Side-chain changes in a nanobody designed against a bacterial aldehyde-activating protein

Target, a bacterial aldehyde-activating protein: MRTYTGGCACGANRYEINTEPLLMAHCQCRDCQEATGSGHASVLVFPKSGAKLSGSVTEYSTKADSGETKKRAFCPTCGSPLYTFLESMPEVFVIKAGSLDDPTVFQPQMVVYTDSGCAWDYIDPALPSYPKMSPST

Starting nanobody, numbered sequentially along the chain: QVQLQESGGGLVQAGGSLRLSCAVSGITSGPLANYWYRQAPGKQRELVAIIFMGGGAYYADSAKGRFTISRDNTKNTVYLQMDNLKPEDTAVYYCNALYDFVFYWGQGTQVTVSS

Folding the sequences together gives this model.
Amino acid sequence: MRTYTGGCACGANRYEINTEPLLMAHCQCRDCQEATGSGHASVLVFPKSGAKLSGSVTEYSTKADSGETKKRAFCPTCGSPLYTFLESMPEVFVIKAGSLDDPTVFQPQMVVYTDSGCAWDYIDPALPSYPKMSPST
Amino acid sequence: QVQLQESGGGLVQAGGSLRLSCAVSGITSGPLANYWYRQAPGKQRELVAIIFMGGGAYYADSAKGRFTISRDNTKNTVYLQMDNLKPEDTAVYYCNALYDFVFYWGQGTQVTVSS
């Protein structure tokens, strides 16, 4: 079992996670694009149990088209995006792979919401990919 | 439309085993995550287990070591293997799927564990 450590650029917000991730993925949805200022977010999903978070984050809440409330959390000092919390899944939380002390431990299993992906945002075509479903089904 | 149907509940003596199934229909690709919840009479609904599309599984403390969540992507079916059952496990068990950012719930299946 590996310990996952990381935090924001200035060091004010840190985490130590003593469990394996439940999912490693790229997400091309619009919320992830806006939260990172890039073409996608690279994310690891972890149980909250077994995680130690230190520091104080600022949270911003958004509602997805599905009605899901997402809280993005970032360092108010340096701006680093760190976490996403999902109201419907309080048992887990999401970290951004770029916040890891050793980002090479990130090994994405898939890319999701590819229908929102931009052509300039190259993602390894060998990864399993999942477009979002039409909301009118 | 997306629909979930639980089966496999019933009456079992303490120490016994049951395998719950949840068939997911109306989808074109697998859900990002599947859940099992349970609700005992007069209690709040509680999480039992989660399985993500990539196979990662999370278990609540009450389920660790006794229950196993799994999924068969070819049948779009999620299972909960419940071993060493206790009277405290008596509840209605609900499956749930996270598909396209929407949660879909089944109707529930009763599990009753007698002492």

All structures and effects on binding described here are computed, not measured.

L98N, in CDR3, gives a better predicted binder than the starting design and becomes the current lead. Both side chains only graze target M89, so their contacts do not explain the gain. Elsewhere, binder F52 takes over from Y35 in packing against target M89, and binder F101 reaches target E68, while packing against target L23 and M133 is reduced.

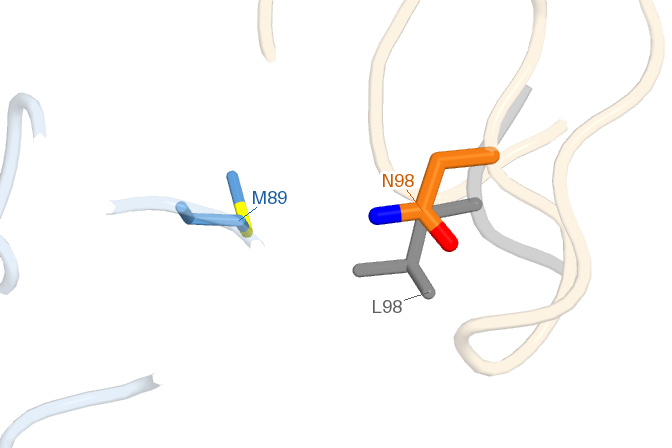
L98N beside target M89, with the old side chain in gray, the new one in orange and the target in blue. Dashes in these pictures mark polar contacts in a single prediction; the description keeps to bonds found in a majority of the models.

With Y99H, the next position in CDR3, the nanobody is a poorer predicted binder than the current lead. The tyrosine only brushes target S134, whereas histidine rests against it and hydrogen-bonds to its backbone. Binder Y35 regains target M89, but binder M53 loses target M133. An added hydrogen bond is evidently no guarantee of improvement.

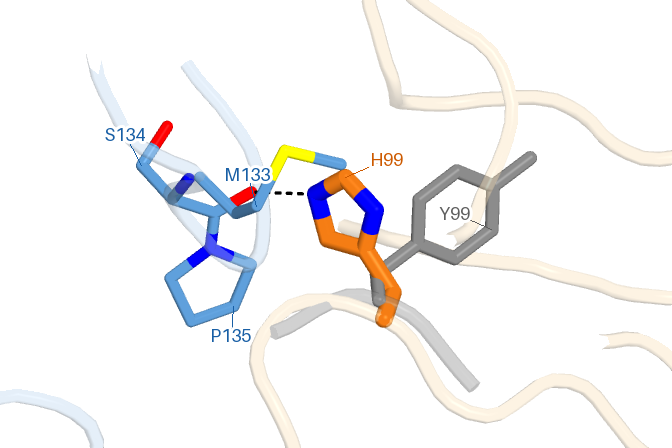
Y99H with target M133, S134 and P135.

G30D+L32G+G54T, spanning CDR1 and CDR2, makes a far poorer predicted binder. In the current lead, L32 lies against target M133 and the two glycines make little contact. The variant cannot be placed reliably on the target. Removing the leucine's hydrophobic surface or restricting the backbone at either glycine could be responsible.

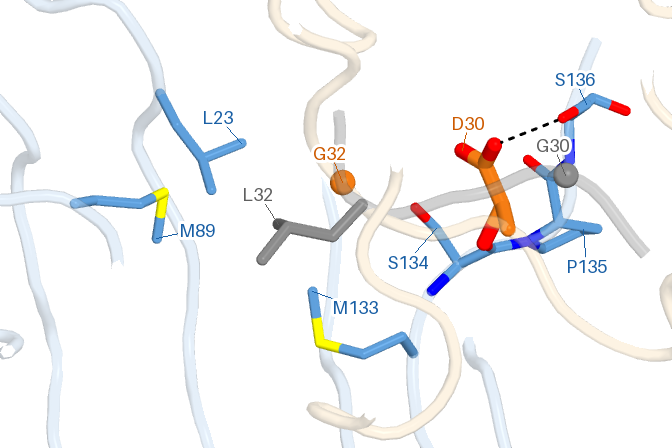
G30D and L32G with target L23, M89 and M133 through S136.

The variant L32P+Y35R+F52Y is also a much poorer predicted binder, with no dependable model of the complex. The original CDR1 and CDR2 residues all face nonpolar side chains: L32 meets target M133, Y35 grazes target M89, and F52 covers target L22, V45, M89 and V92. A charge near this surface or a proline in the loop may be unfavorable, but the effects are not separated.

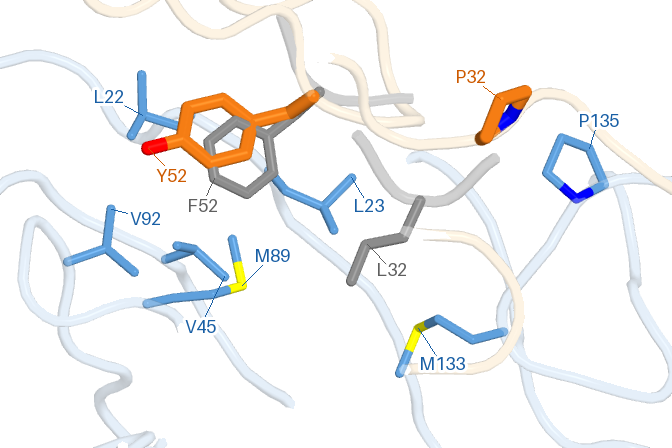
F52Y and L32P, superimposed on the earlier design's pose, with target L22, V45, M89, V92 and M133.

M53I+F101G+F103N yields a better predicted binder and is carried forward, along with L98N, as the current lead. In CDR2, isoleucine keeps the methionine's packing against target M110 and Y130 but gives up target M133. In CDR3, G101 sheds the ring that lay against target E68 and L86, and N103 replaces packing against target S88 with a hydrogen bond to its backbone. Binder T28 also gains hydrogen bonds to target P135 and T137. Removing two bulky rings may let the loops settle differently, although no single change can be credited.

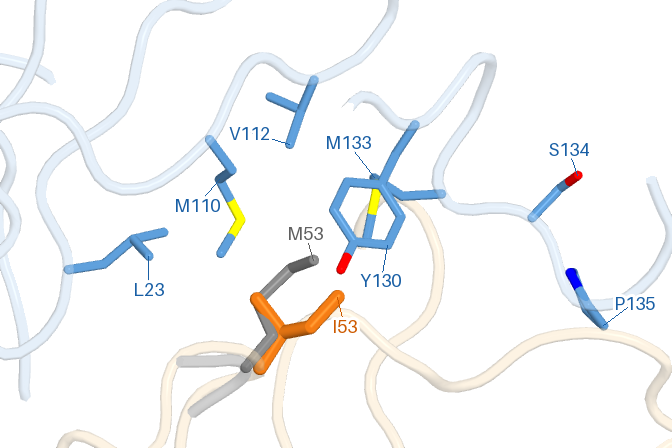
M53I among target L23, M110, V112, Y130 and M133.

G56I, in CDR2, produces a poorer predicted binder. Isoleucine packs against target L22, which glycine hardly reaches, while binder S29 loses its backbone hydrogen bond to target P135. The extra hydrophobic contact brings no net benefit, perhaps because the loop favors the conformational freedom of glycine.

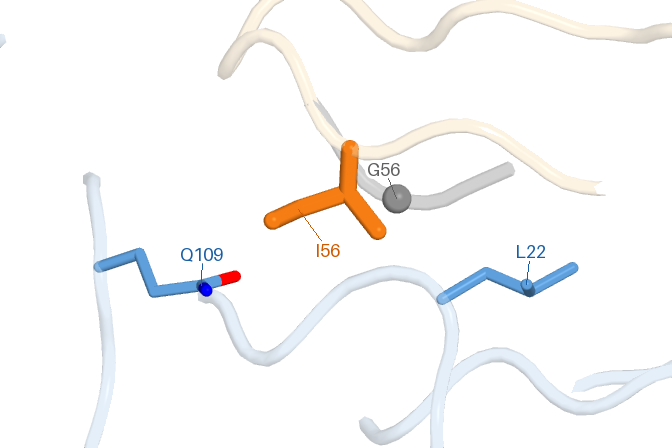
G56I with target L22 and Q109.

A far poorer predicted binder results from Y35D+F52D+Y99D, which puts an aspartate in each CDR. In the current lead, Y35 contacts target M89, F52 spans target L22, L23, V45, M89 and V92, and Y99 lies along target S134 and P135. No reliable binding mode emerges for the variant, plausibly because short, charged side chains are costly to bury against these largely nonpolar surfaces.

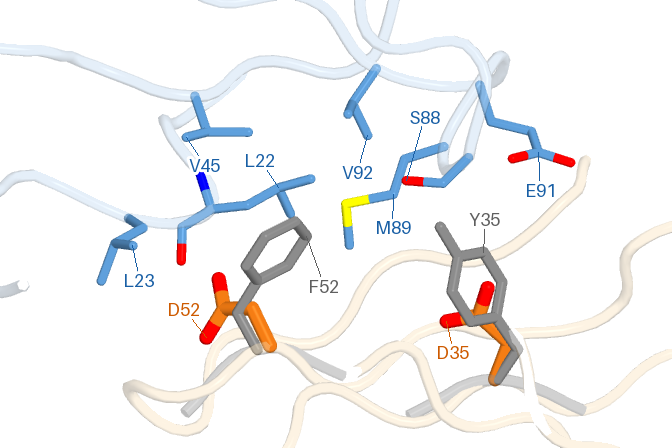
F52D and Y35D, superimposed on the earlier design's pose, with target L22, L23, V45, M89, E91 and V92.

Y58L+Y99R+D100E is likewise a much poorer predicted binder. In CDR2, leucine preserves packing against target L22 and P47 but cannot make the tyrosine's hydrogen bond to target S49. In CDR3, R99 loses the packing against target S134 and P135, and E100 keeps none of the aspartate's hydrogen bonds to target S66, Y113 and M133. Since glutamate retains the charge, side-chain length may matter at position 100, though the other changes could share the blame.

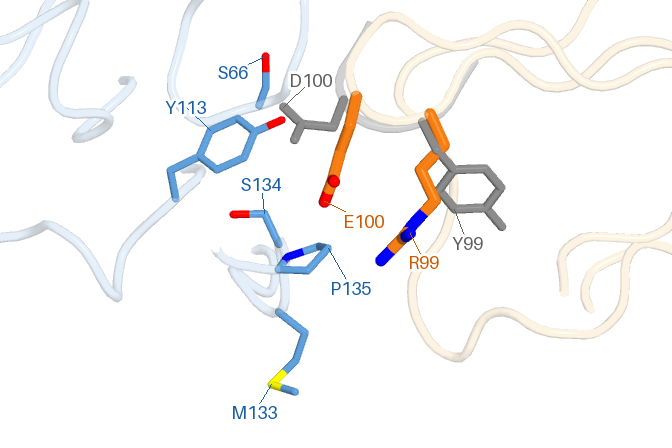
D100E and Y99R with target S66, Y113, M133, S134 and P135.

Combining Y35N+N98Q+N103G gives a poorer predicted binder. Q98 reproduces the asparagine's hydrogen bond to target S88 and its packing against target M89. The shorter N35, however, scarcely reaches that methionine, and G103 has no side chain to bond with the backbone of target S88. These losses seem likelier causes than the conservative change at 98, and they come with rearranged CDR1 contacts along the target's C-terminal tail.

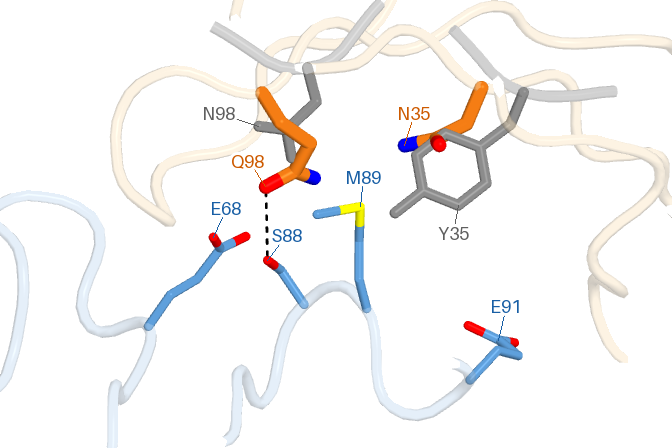
N98Q and Y35N with target E68, S88, M89 and E91.

Y58H leaves the nanobody a comparable predicted binder, and the current lead is retained. Histidine does what tyrosine does at this CDR2 position, lying against target L22 and P47 and hydrogen-bonding to target S49. Either polar ring appears adequate, even though binder T28, S29 and D100 lose hydrogen bonds to the target's tail.

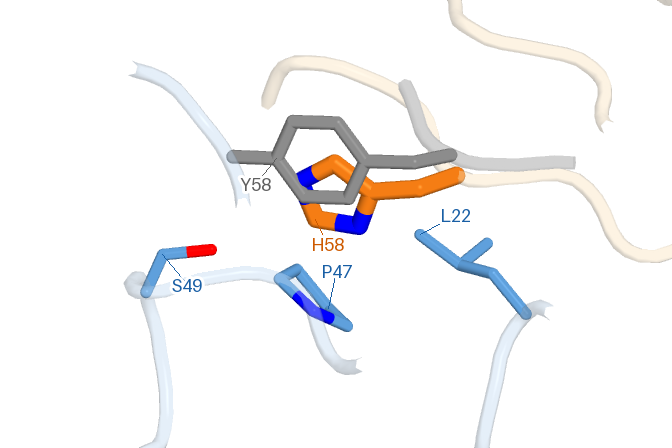
Y58H with target L22, P47 and S49.

The F52V variant is neither a better nor a poorer predicted binder and is not adopted. Phenylalanine reaches from CDR2 across target L22, L23, V45, M89 and V92, of which valine keeps only L22. The broad aromatic contact thus seems to contribute less than its extent suggests, and a smaller hydrophobic residue can serve.

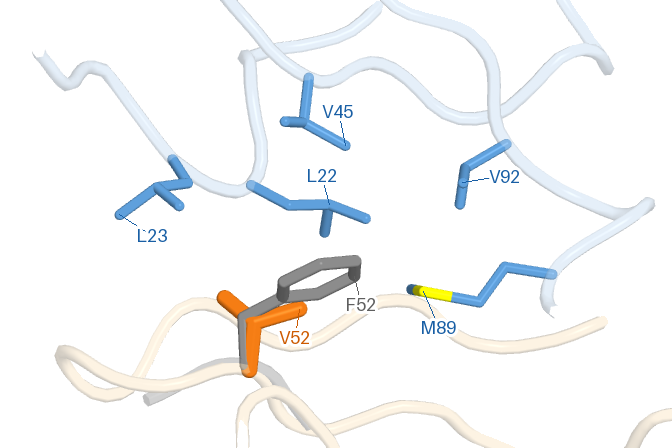
F52V with target L22, L23, V45, M89 and V92.

T28R+Y35W+G101H makes a far poorer predicted binder. In CDR1, arginine loses the threonine's hydrogen bonds to target P135 and T137, while W35 still packs against target M89. In CDR3, H101 adds packing against target C29 and Y113 and backbone hydrogen bonds to target S66 and Y113. Meanwhile, binder S29 loses its bonds to the tail and binder F52 leaves target M89. The new CDR3 contacts may come at the expense of fit elsewhere.

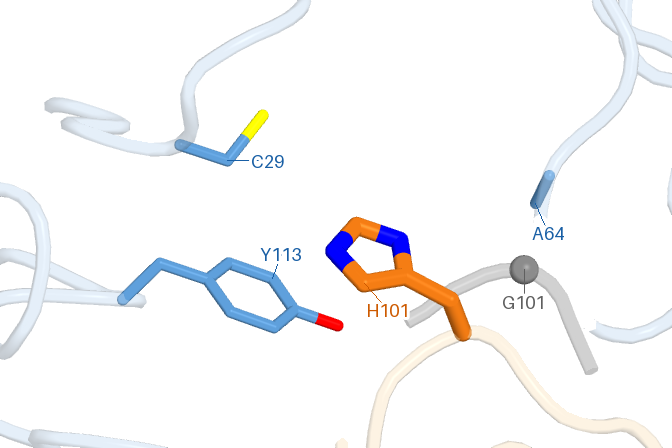
G101H with target C29, A64 and Y113, with the earlier binder superimposed on the new pose.

With G30I, in CDR1, the design is about as good a predicted binder as the current lead, which stays in place. Both residues only skim target M133. Binder T28 shifts its backbone pairing from target P135 to S136, and binder S29 also loses its bond to target P135, suggesting that the tail can be held in more than one way.

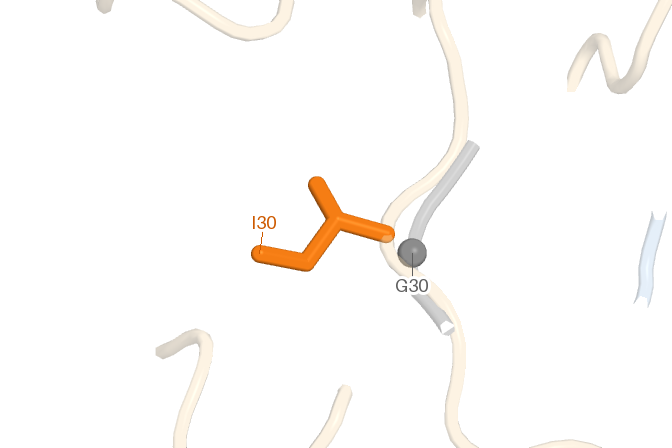
G30I, with no target residue near enough to be drawn.

I27L+L32R+F52Y also gives a comparable predicted binder and is not kept. In CDR1, L27 makes no lasting contact, whereas R32 preserves the leucine's packing against target M133 and adds a salt bridge to target E68, a hydrogen bond to target S88 and contact with target M89. Y52 covers the phenylalanine's patch except for target V92. The gains may be offset by binder V2 and T28 releasing target P135. This tolerance of Y52 points toward L32P or Y35R as the liability in L32P+Y35R+F52Y.

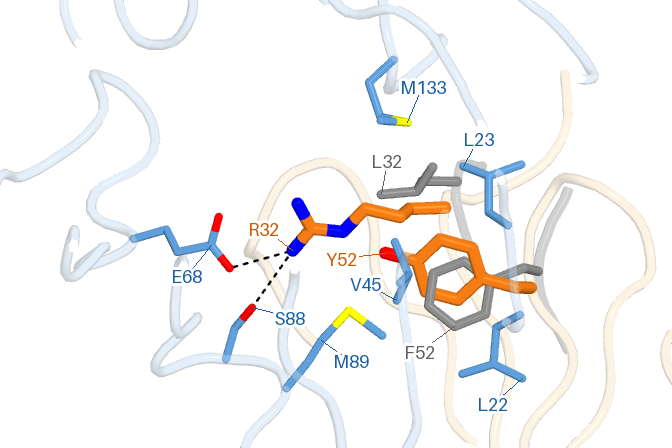
F52Y and L32R with target L22, L23, V45, E68, S88, M89 and M133.

The nanobody carrying I53D+G56Y+D100N is a much poorer predicted binder, and its position on the target is uncertain. The changes put a charge where I53 meets target M110 and Y130, add a large ring at a CDR2 glycine, and neutralize the CDR3 aspartate that hydrogen-bonds to target Y113. Any of these could contribute.

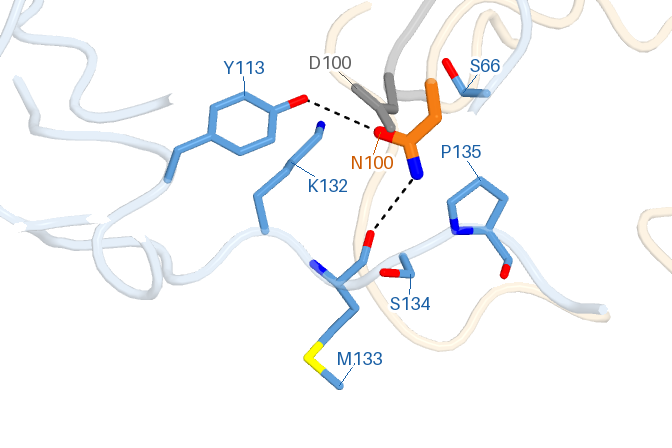
D100N with target S66, Y113 and K132 through P135.

Y104K, at the end of CDR3, results in a poorer predicted binder. Tyrosine lightly touches target P135, lysine makes no stable contact, and binder T28 loses its hydrogen bonds to target P135 and T137. The ring may support the neighboring loops indirectly, but similar T28 losses are tolerated in other variants, so the contacts do not fully explain the result.

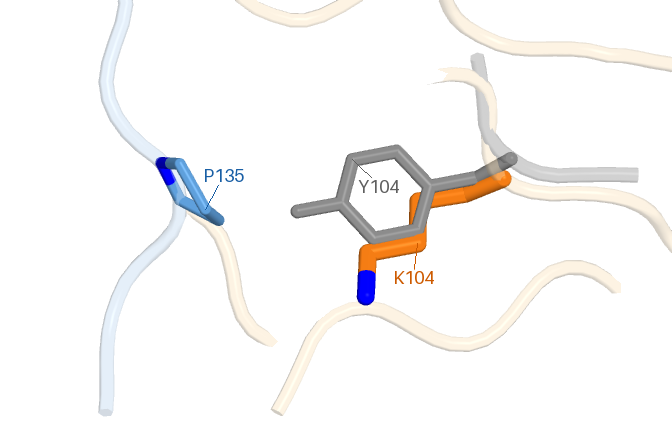
Y104K with target P135.

S29L+Y99W+N103Q is a poorer predicted binder than the current lead. In CDR1, leucine loses the serine's hydrogen bonds to the backbone of target S134 and P135. In CDR3, W99 moves from those same residues to target M133, and the longer Q103 no longer bonds to the backbone of target S88. All three side chains are larger, which may disturb the close approach these contacts require.

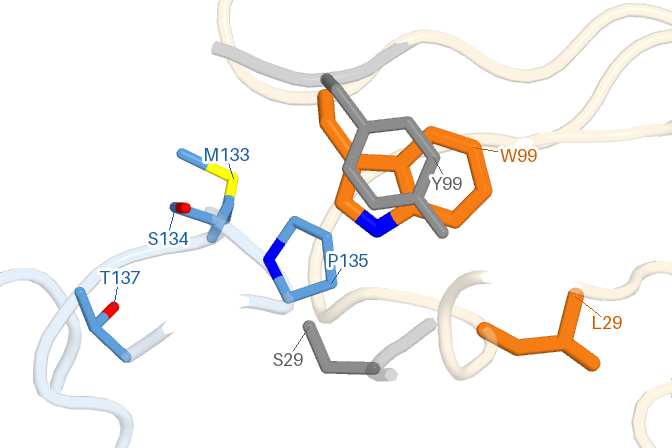
Y99W and S29L with target M133, S134, P135 and T137.

The best design overall carries M53I+L98N+F101G+F103N. It is a far better predicted binder than the starting nanobody, and its interface is modelled with confidence.

Final nanobody: QVQLQESGGGLVQAGGSLRLSCAVSGITSGPLANYWYRQAPGKQRELVAIIFIGGGAYYADSAKGRFTISRDNTKNTVYLQMDNLKPEDTAVYYCNANYDGVNYWGQGTQVTVSS

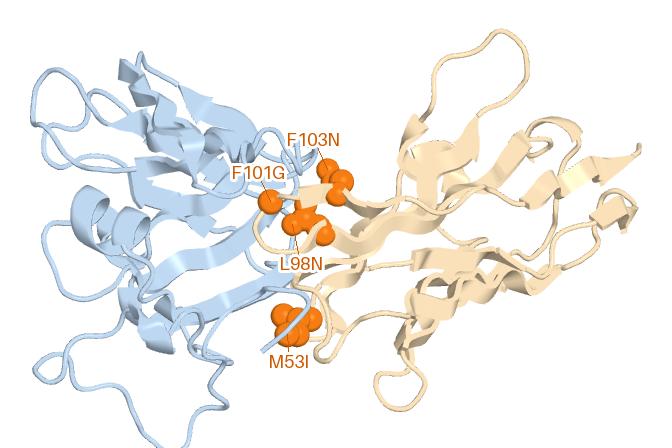
The final complex, with the target in pale blue, the binder in pale orange and side chains that differ from the start as orange spheres.

The predictions favor a binder that covers this target's nonpolar patches with hydrophobic or aromatic side chains. Binder F52 faces the patch around target L22, V45 and M89, although valine suffices and tyrosine is tolerated in one combination. Binder I53 meets target M110 and Y130, binder Y35 meets target M89, and tyrosine or histidine at binder position 58 both packs against target L22 and P47 and bonds to target S49. Binder position 32 appears to need a side chain long enough to lie against target M133.

Around these patches, the predictions favor short polar residues: binder N98 and N103 at target S88, binder D100 at target S66, Y113 and M133, and binder T28 and S29 along the target's tail. They also favor keeping the binder's Y99, Y104, G56 and G101. Among the adopted changes, only L98N is shown to help on its own.

The single changes to avoid are G56I, Y99H and Y104K. Combinations that place aspartate against the nonpolar patches, or enlarge the short residues at binder positions 28, 29, 100 or 103, are also disfavored, though the individual causes remain unresolved. More contact with the target does not by itself make a better predicted binder.